# Side-chain replacements in an antibody Fv against an Ignavibacteriota nucleotidyltransferase family protein

Target: MNVPELQSALTPYSAELRERFDVRELLLFRSVARNKQTISSDVDLIVKFNGRASFDRYMDLKFFLEKLLGRDVDLVTEKGIKEAIRSQILEDAIRVT

Starting Fv, numbered sequentially along each chain: VH: EVQLVESGGGLVQPGGSLRLSCVASGFTSSYYSDNWVRQAPGKGLEWLSYIIDGMNEKYYADSVKGRFTISRDNAKNSMYLQMNSLRAEDTAVYYCVRRAYPRDDDTYYDNKDSWGQGTLVTVSS VL: DIVMTQSPLSLPVTPGEPASISCRSSQSLLVFRDGYVDWYLQKPGQSPQLLIYLLNERESGVPDRFSGSGSGTDFTLKISRVEAEDVGVYYCMQVLDGYTFGQGTRLEIK

Predicted starting complex, target first:
């Protein structure tokens, strides 16, 4: 899925993402920084919340996105990225909301 | 059968350190979080720290931030709580908790929430 | 942080009678159709056990005499008919922004 397709799918839900799921922004990234990981997902997203995540709310968002996009979603926070590569990944990430 | 087994509690002097371990077995849920909760003698419950599988971000209660560190070893299905700069008010029973996602379609997972038996940490001079 | 305030803190009940425990949050826990509040029971000498999650969903093995309800900032755990095995301390917990327990309600048979 390319960036324009992802933005087009997400834009109609911007208010719901903010109000229901506390999302401040979503960024698309390539998971080159996952070190020697062979795990692939169809869509890799970085989420920033306004508050703290809870497990239930994070998982609700993940499944909402997977249903919306029809694809598996790897959803991580900025601090969930290894520190050594965080700046590189964030520099290359593309806002999709 | 699901099981969480804590270890590493004991007596320690103020300013000391202790590492708690928790080994999980028998879990079939695809999605979960790993957590530490404590209960001081005769007191209520305090959720101390958690890590959400997939997010890799770690969260801490203000009472322990900067002193405690949660970590995981997925290969060993284990979680840990490194406790530094211990104080008398850290005296408590410490529970490890694994929470499954409550809307998971995995029908073979009987409990959304599983607790260990607890391990006592006593901080006393 | 979201503060959870329980009442009553002590609840003596007669076996066979209903019981009700209230919990108030410092901000709304109802978001869309979801209530981000859980209820726990800690029986004497045991680890806490989850009773109700996401406002009104019973954990596996929890009898249907336990129910959760509420809206906004006001939440209630009801026991339709108290049994001797229900003795213990009940906690509400918000799960919206981190996790915060209420102070607990000690249920006793009088």

All structures and binding outcomes here are computed predictions, and none has been measured.

## Trial 1: VH Y32->D + E57->Q + Y59->A + Y101->L

VH Y101 lies against target F55, M59, D60 and F63 and hydrogen-bonds to D60. VH Y32 grazes target F55, VH E57 hydrogen-bonds to target T77, and VH Y59 rests on target R52.

This variant is predicted to be a far weaker binder than the starting design. No reliable pose emerges. Lost aromatic surface may contribute, but no single replacement can be blamed.

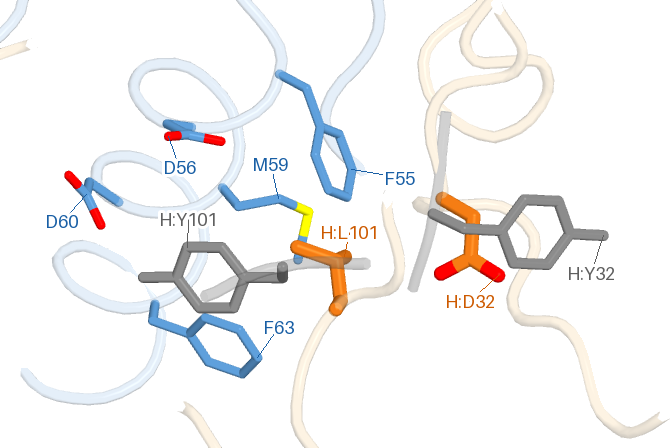
VH Y101->L and Y32->D overlaid on the earlier pose near target F55, D60 and F63, with old side chains gray, new ones orange and target residues blue. Throughout, dashed lines are the polar contacts of just the one model drawn; a bond that most other predictions lack is treated as absent in the text.

## Trial 2: VH I52->M + M55->S + R99->N + Y101->I

Besides VH Y101, this set changes VH I52 and M55, which both touch target Y58, and VH R99, which pairs with target D56.

The modelled form performs far worse than the starting design, and its placement is uncertain. Giving up nonpolar bulk and a salt bridge together is a plausible cause.

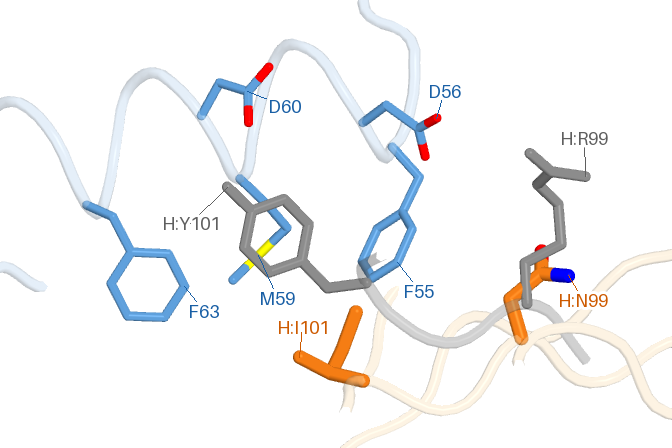
VH Y101->I and R99->N overlaid on the earlier pose near target F55, D56 and D60.

## Trial 3: VH G54->P

VH G54, in CDR-H2, only brushes target Y58, L75 and V76.

With proline here, the Fv roughly matches the starting design in predicted binding and is not kept. The ring meets target Y58, but VH I52 loses that residue, so gain and loss may cancel.

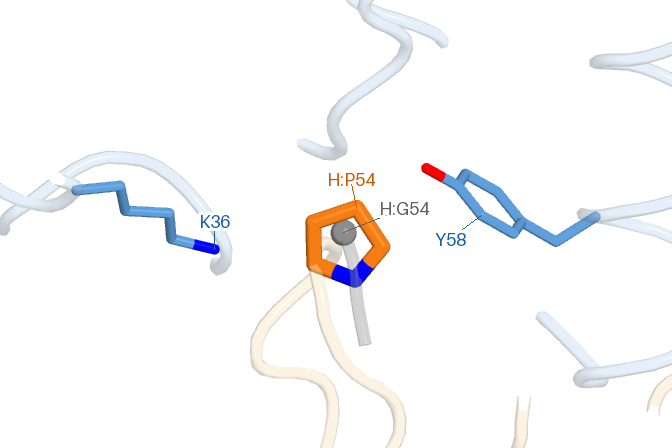
VH G54->P with target K36 and Y58.

## Trial 4: VH Y50->K

The hydroxyl of VH Y50 hydrogen-bonds to the backbone of target A53.

Lysine is expected to weaken the complex, and no dependable pose is found. A flexible, charged chain probably substitutes poorly for a rigid ring here.

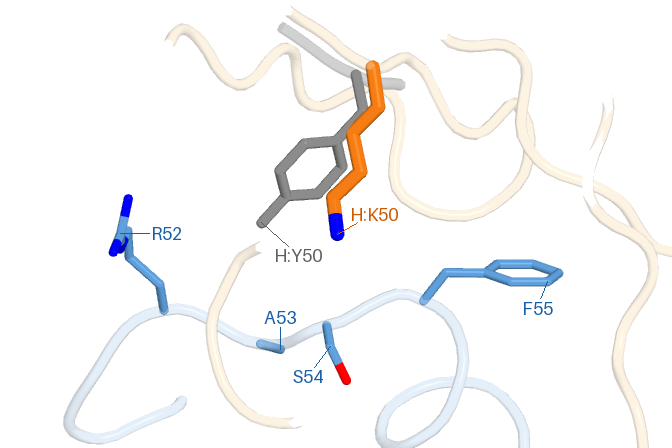
VH Y50->K with target R52, A53, S54 and F55.

## Trial 5: VL F32->W

VL F32, in CDR-L1, leans on R20 in a target helix.

Predicted binding improves with tryptophan, making this the best design so far. VL W32 keeps target R20 and adds E16, although VH P102 loses target D56. The larger ring likely covers more of the helix's long side chains.

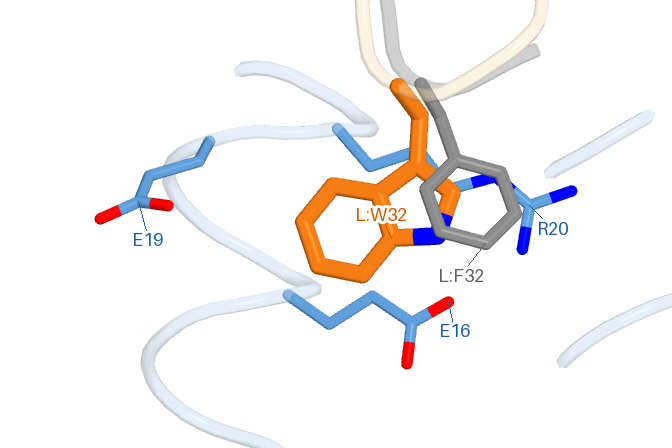
VL F32->W with target E16, E19 and R20.

## Trial 6: VH Y31->H + S33->T + Y101->L + R103->I

VH Y31 and S33 flank VH Y101 on the target's F55, M59 and F63 patch. VH R103 forms a salt bridge with target D60.

The variant is computed to bind far more weakly than the best design so far, without a trustworthy pose. Leucine and isoleucine cannot supply the polar bonds to target D60, which may be part of the cost.

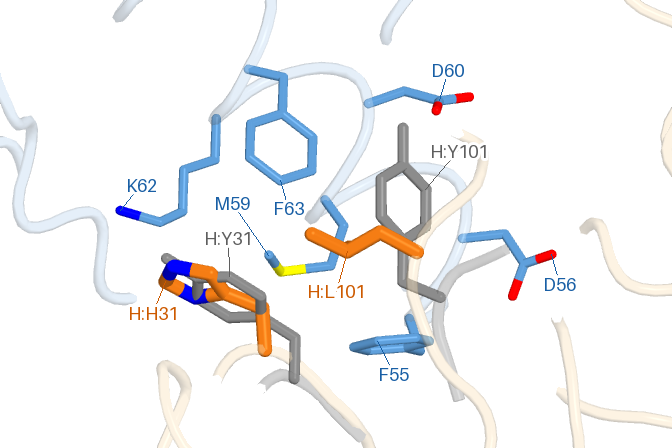
VH Y101->L and Y31->H with target M59, D60 and F63.

## Trial 7: VH I52->T + G54->I + VL W32->D + G98->Q

VH I52 spans target A53, S54, F55 and Y58, while VL W32 covers target E16 and R20. Both glycines make only glancing contact.

This form is predicted to perform far worse than the best design so far. The pose shifts: VH I54 reaches target Y58, M59 and K62, but VH T52 retains only F55, and VL D32 has no stable partner. The new packing apparently fails to repay the losses.

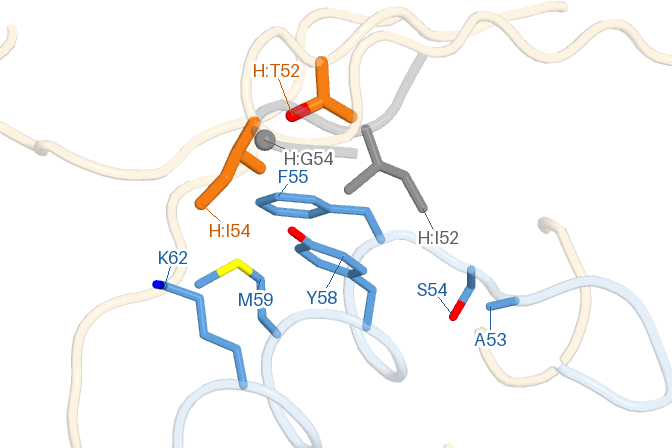
VH G54->I and I52->T with target F55, Y58, M59 and K62.

## Trial 8: VH Y32->F + S33->F + M55->I + N56->R

VH Y32 skims target F55, and VH S33 sits against it. VH M55 contacts target A53, Y58 and T77, and VH N56 contacts target G80.

Carrying these replacements, the Fv outperforms the best design so far in predicted binding and takes its place. VH F33 sets a ring against target F55, while VH I55 keeps Y58 and T77 and gains a backbone hydrogen bond to T77. VH F32 and R56 keep their predecessors' partners, and VH Y50 and E57 lose their hydrogen bonds. Better nonpolar fit may explain the gain, though this trial cannot apportion credit.

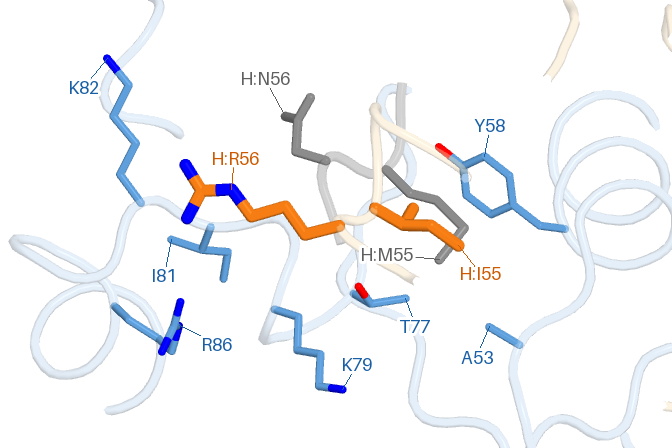
VH M55->I and N56->R with target Y58, T77, K79 and I81.

## Trial 9: VL G98->L

VL G98, in CDR-L3, is only just within reach of target R52.

Leucine is expected to strengthen the complex and is carried forward. It lies against target R52, probably shielding the arginine's aliphatic stem. VH Y50 also regains its bond to target A53, and VH R56 bonds to the backbone of target I81.

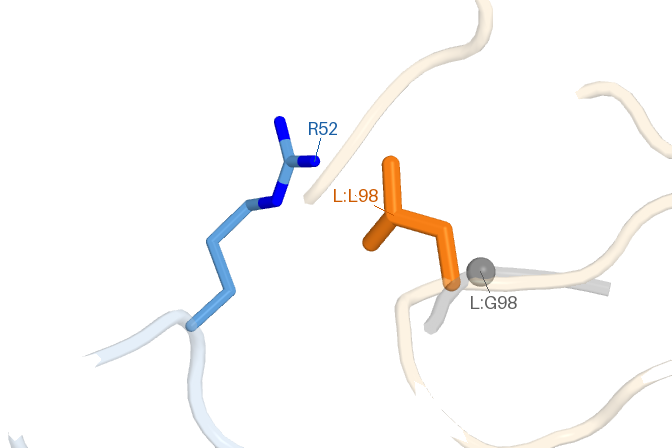
VL G98->L with target R52.

## Trial 10: VH Y31->W + Y59->G + Y101->F + VL L98->G

VH Y31 and Y101 share target M59 and F63, while VH Y59 and VL L98 share target R52.

Predicted binding worsens sharply, and no credible pose remains. The set strips packing from target R52 and removes the hydroxyl that bonds to target D60. Either could matter, as could the bulkier VH W31.

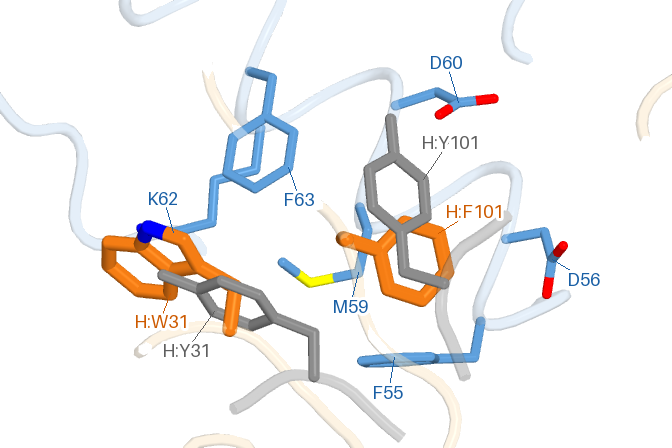
VH Y101->F and Y31->W with target M59, D60 and F63.

## Trial 11: VH Y50->I

VH Y50 again holds the backbone of target A53.

The isoleucine variant is a weaker predicted binder than the best design so far. VH I50 touches target F55, the pose moves, and VH I55 loses its bond to target T77. As with lysine, the tyrosine's shape may be what is missed, since trial 8 improved without its hydrogen bond.

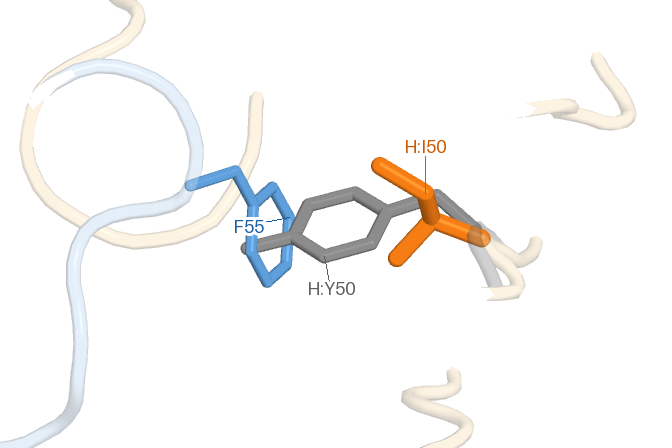
VH Y50->I with target F55, the old binder overlaid on the new pose.

## Trial 12: VH F33->S + I52->M + Y101->P + VL R33->G

VH F33, I52 and Y101 all meet target F55. VL R33 has no lasting contact.

The computed form performs worse than the best design so far. All the new VH residues still touch target F55, but VH P101 loses target D60. That loss and the removal of rings are possible causes, which the trial does not separate.

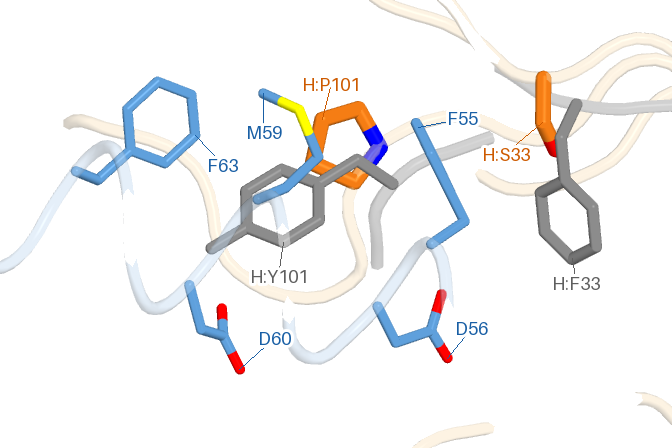
VH Y101->P and F33->S with target F55, M59, D60 and F63.

## Trial 13: VL D97->W

VL D97 forms a salt bridge with target R52.

With tryptophan, the Fv falls far short of the best design so far in predicted binding and has no well-defined pose. Target R52 seems to need its countercharge, although the bulky ring may also fit badly.

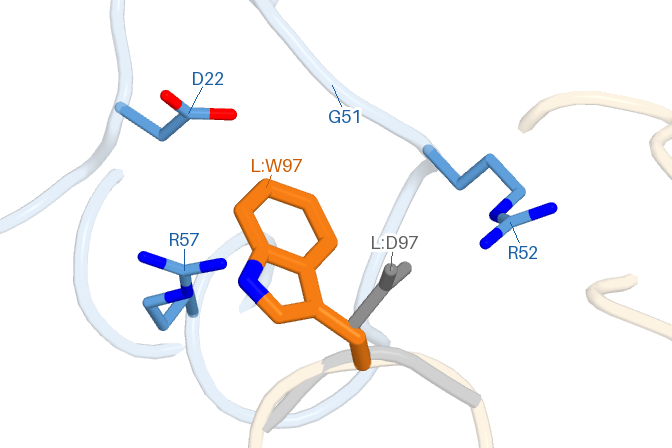
VL D97->W overlaid on the earlier pose near target R52 and R57.

## Trial 14: VH Y101->K

VH Y101, in CDR-H3, combines packing on target F55, M59 and F63 with a hydrogen bond to D60.

Lysine is expected to weaken the complex. It forms salt bridges with target D56 and D60 and keeps F55 and M59, but gives up F63. Charge pairing apparently does not make up for the ring.

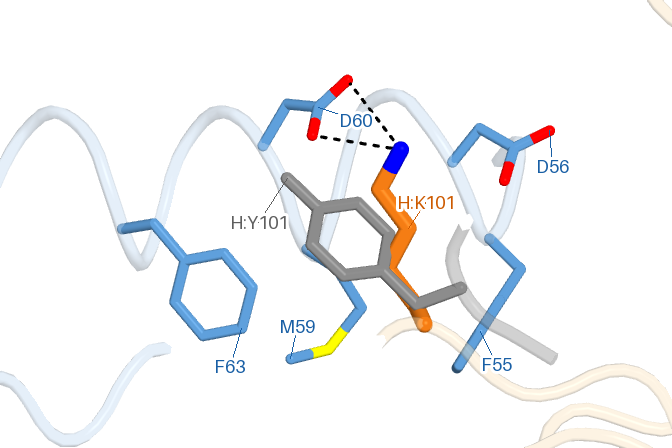
VH Y101->K with target F55, D56, D60 and F63.

## Trial 15: VH I55->M

VH I55 rests on target Y58 and T77, with a backbone hydrogen bond to T77.

Predicted binding worsens greatly when methionine returns, which singles out isoleucine as valuable in this design. VH M55 keeps those contacts and adds target A53, so its own contacts do not explain the drop. VH R56 and E57 lose hydrogen bonds to target I81 and T77, suggesting that branched isoleucine helps position the loop.

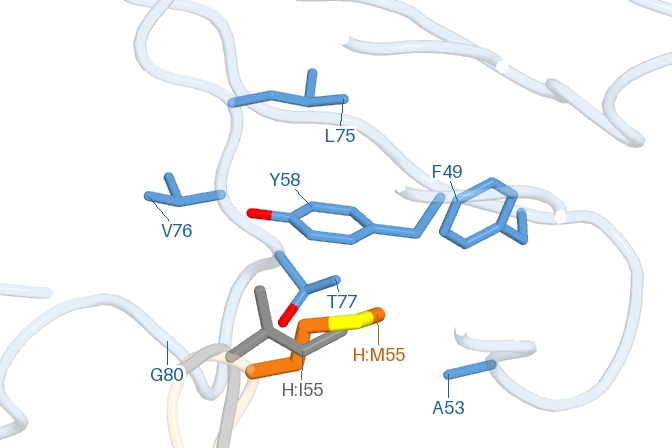
VH I55->M with target A53, Y58 and T77.

## Trial 16: VH A100->L

VH A100 makes only marginal contact with target F55.

The leucine variant is predicted to bind about as well as the best design so far and is not adopted. Its contact stays marginal, so the added bulk probably misses the interface.

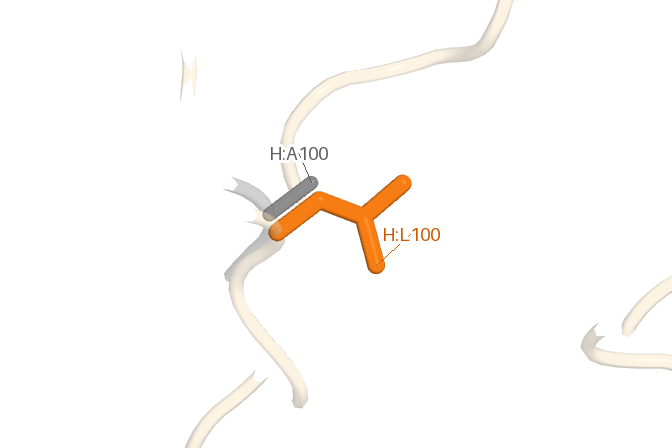
VH A100->L, with no target residue near enough to draw.

## The resulting design and the target's preferences

The best design overall comes from trial 9 and carries VH Y32->F + S33->F + M55->I + N56->R + VL F32->W + G98->L. It is predicted to bind far better than the starting Fv, with moderate confidence in the modelled interface.

Final sequence: VH: EVQLVESGGGLVQPGGSLRLSCVASGFTSSYFFDNWVRQAPGKGLEWLSYIIDGIREKYYADSVKGRFTISRDNAKNSMYLQMNSLRAEDTAVYYCVRRAYPRDDDTYYDNKDSWGQGTLVTVSS VL: DIVMTQSPLSLPVTPGEPASISCRSSQSLLVWRDGYVDWYLQKPGQSPQLLIYLLNERESGVPDRFSGSGSGTDFTLKISRVEAEDVGVYYCMQVLDLYTFGQGTRLEIK

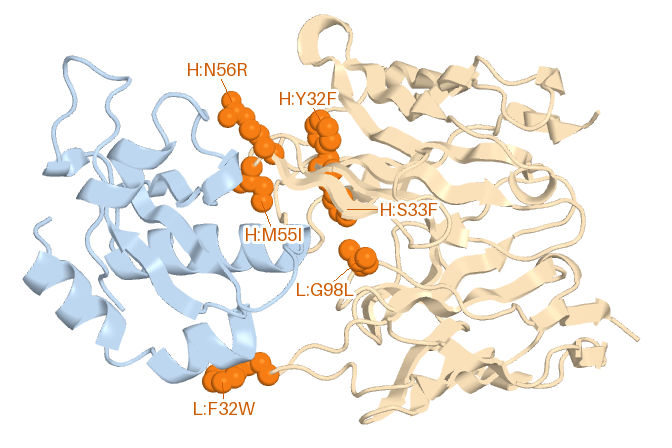
The final complex, with the target pale blue, the binder pale orange and side chains changed from the start as orange spheres.

The predictions favor aromatic cover for target F55, M59 and F63. Tyrosine at VH 101 supplies this while bonding to target D60. VH Y31 and F33 share the patch and VH R103 pairs with D60, though none of these is tested alone.

Target R52 appears to want both a countercharge, from VL D97, and nonpolar packing, from VL L98. Target E16 and R20 favor the broad ring of VL W32. Near target A53, Y58 and T77, the preferred residues are tyrosine at VH 50 and branched isoleucine at VH 55.

The predictions argue against trading VH Y50 or Y101 for nonaromatic side chains, replacing the acid at VL 97 with a bulky ring, or restoring methionine at VH 55. Proline at VH 54 and leucine at VH 100 offer no expected gain.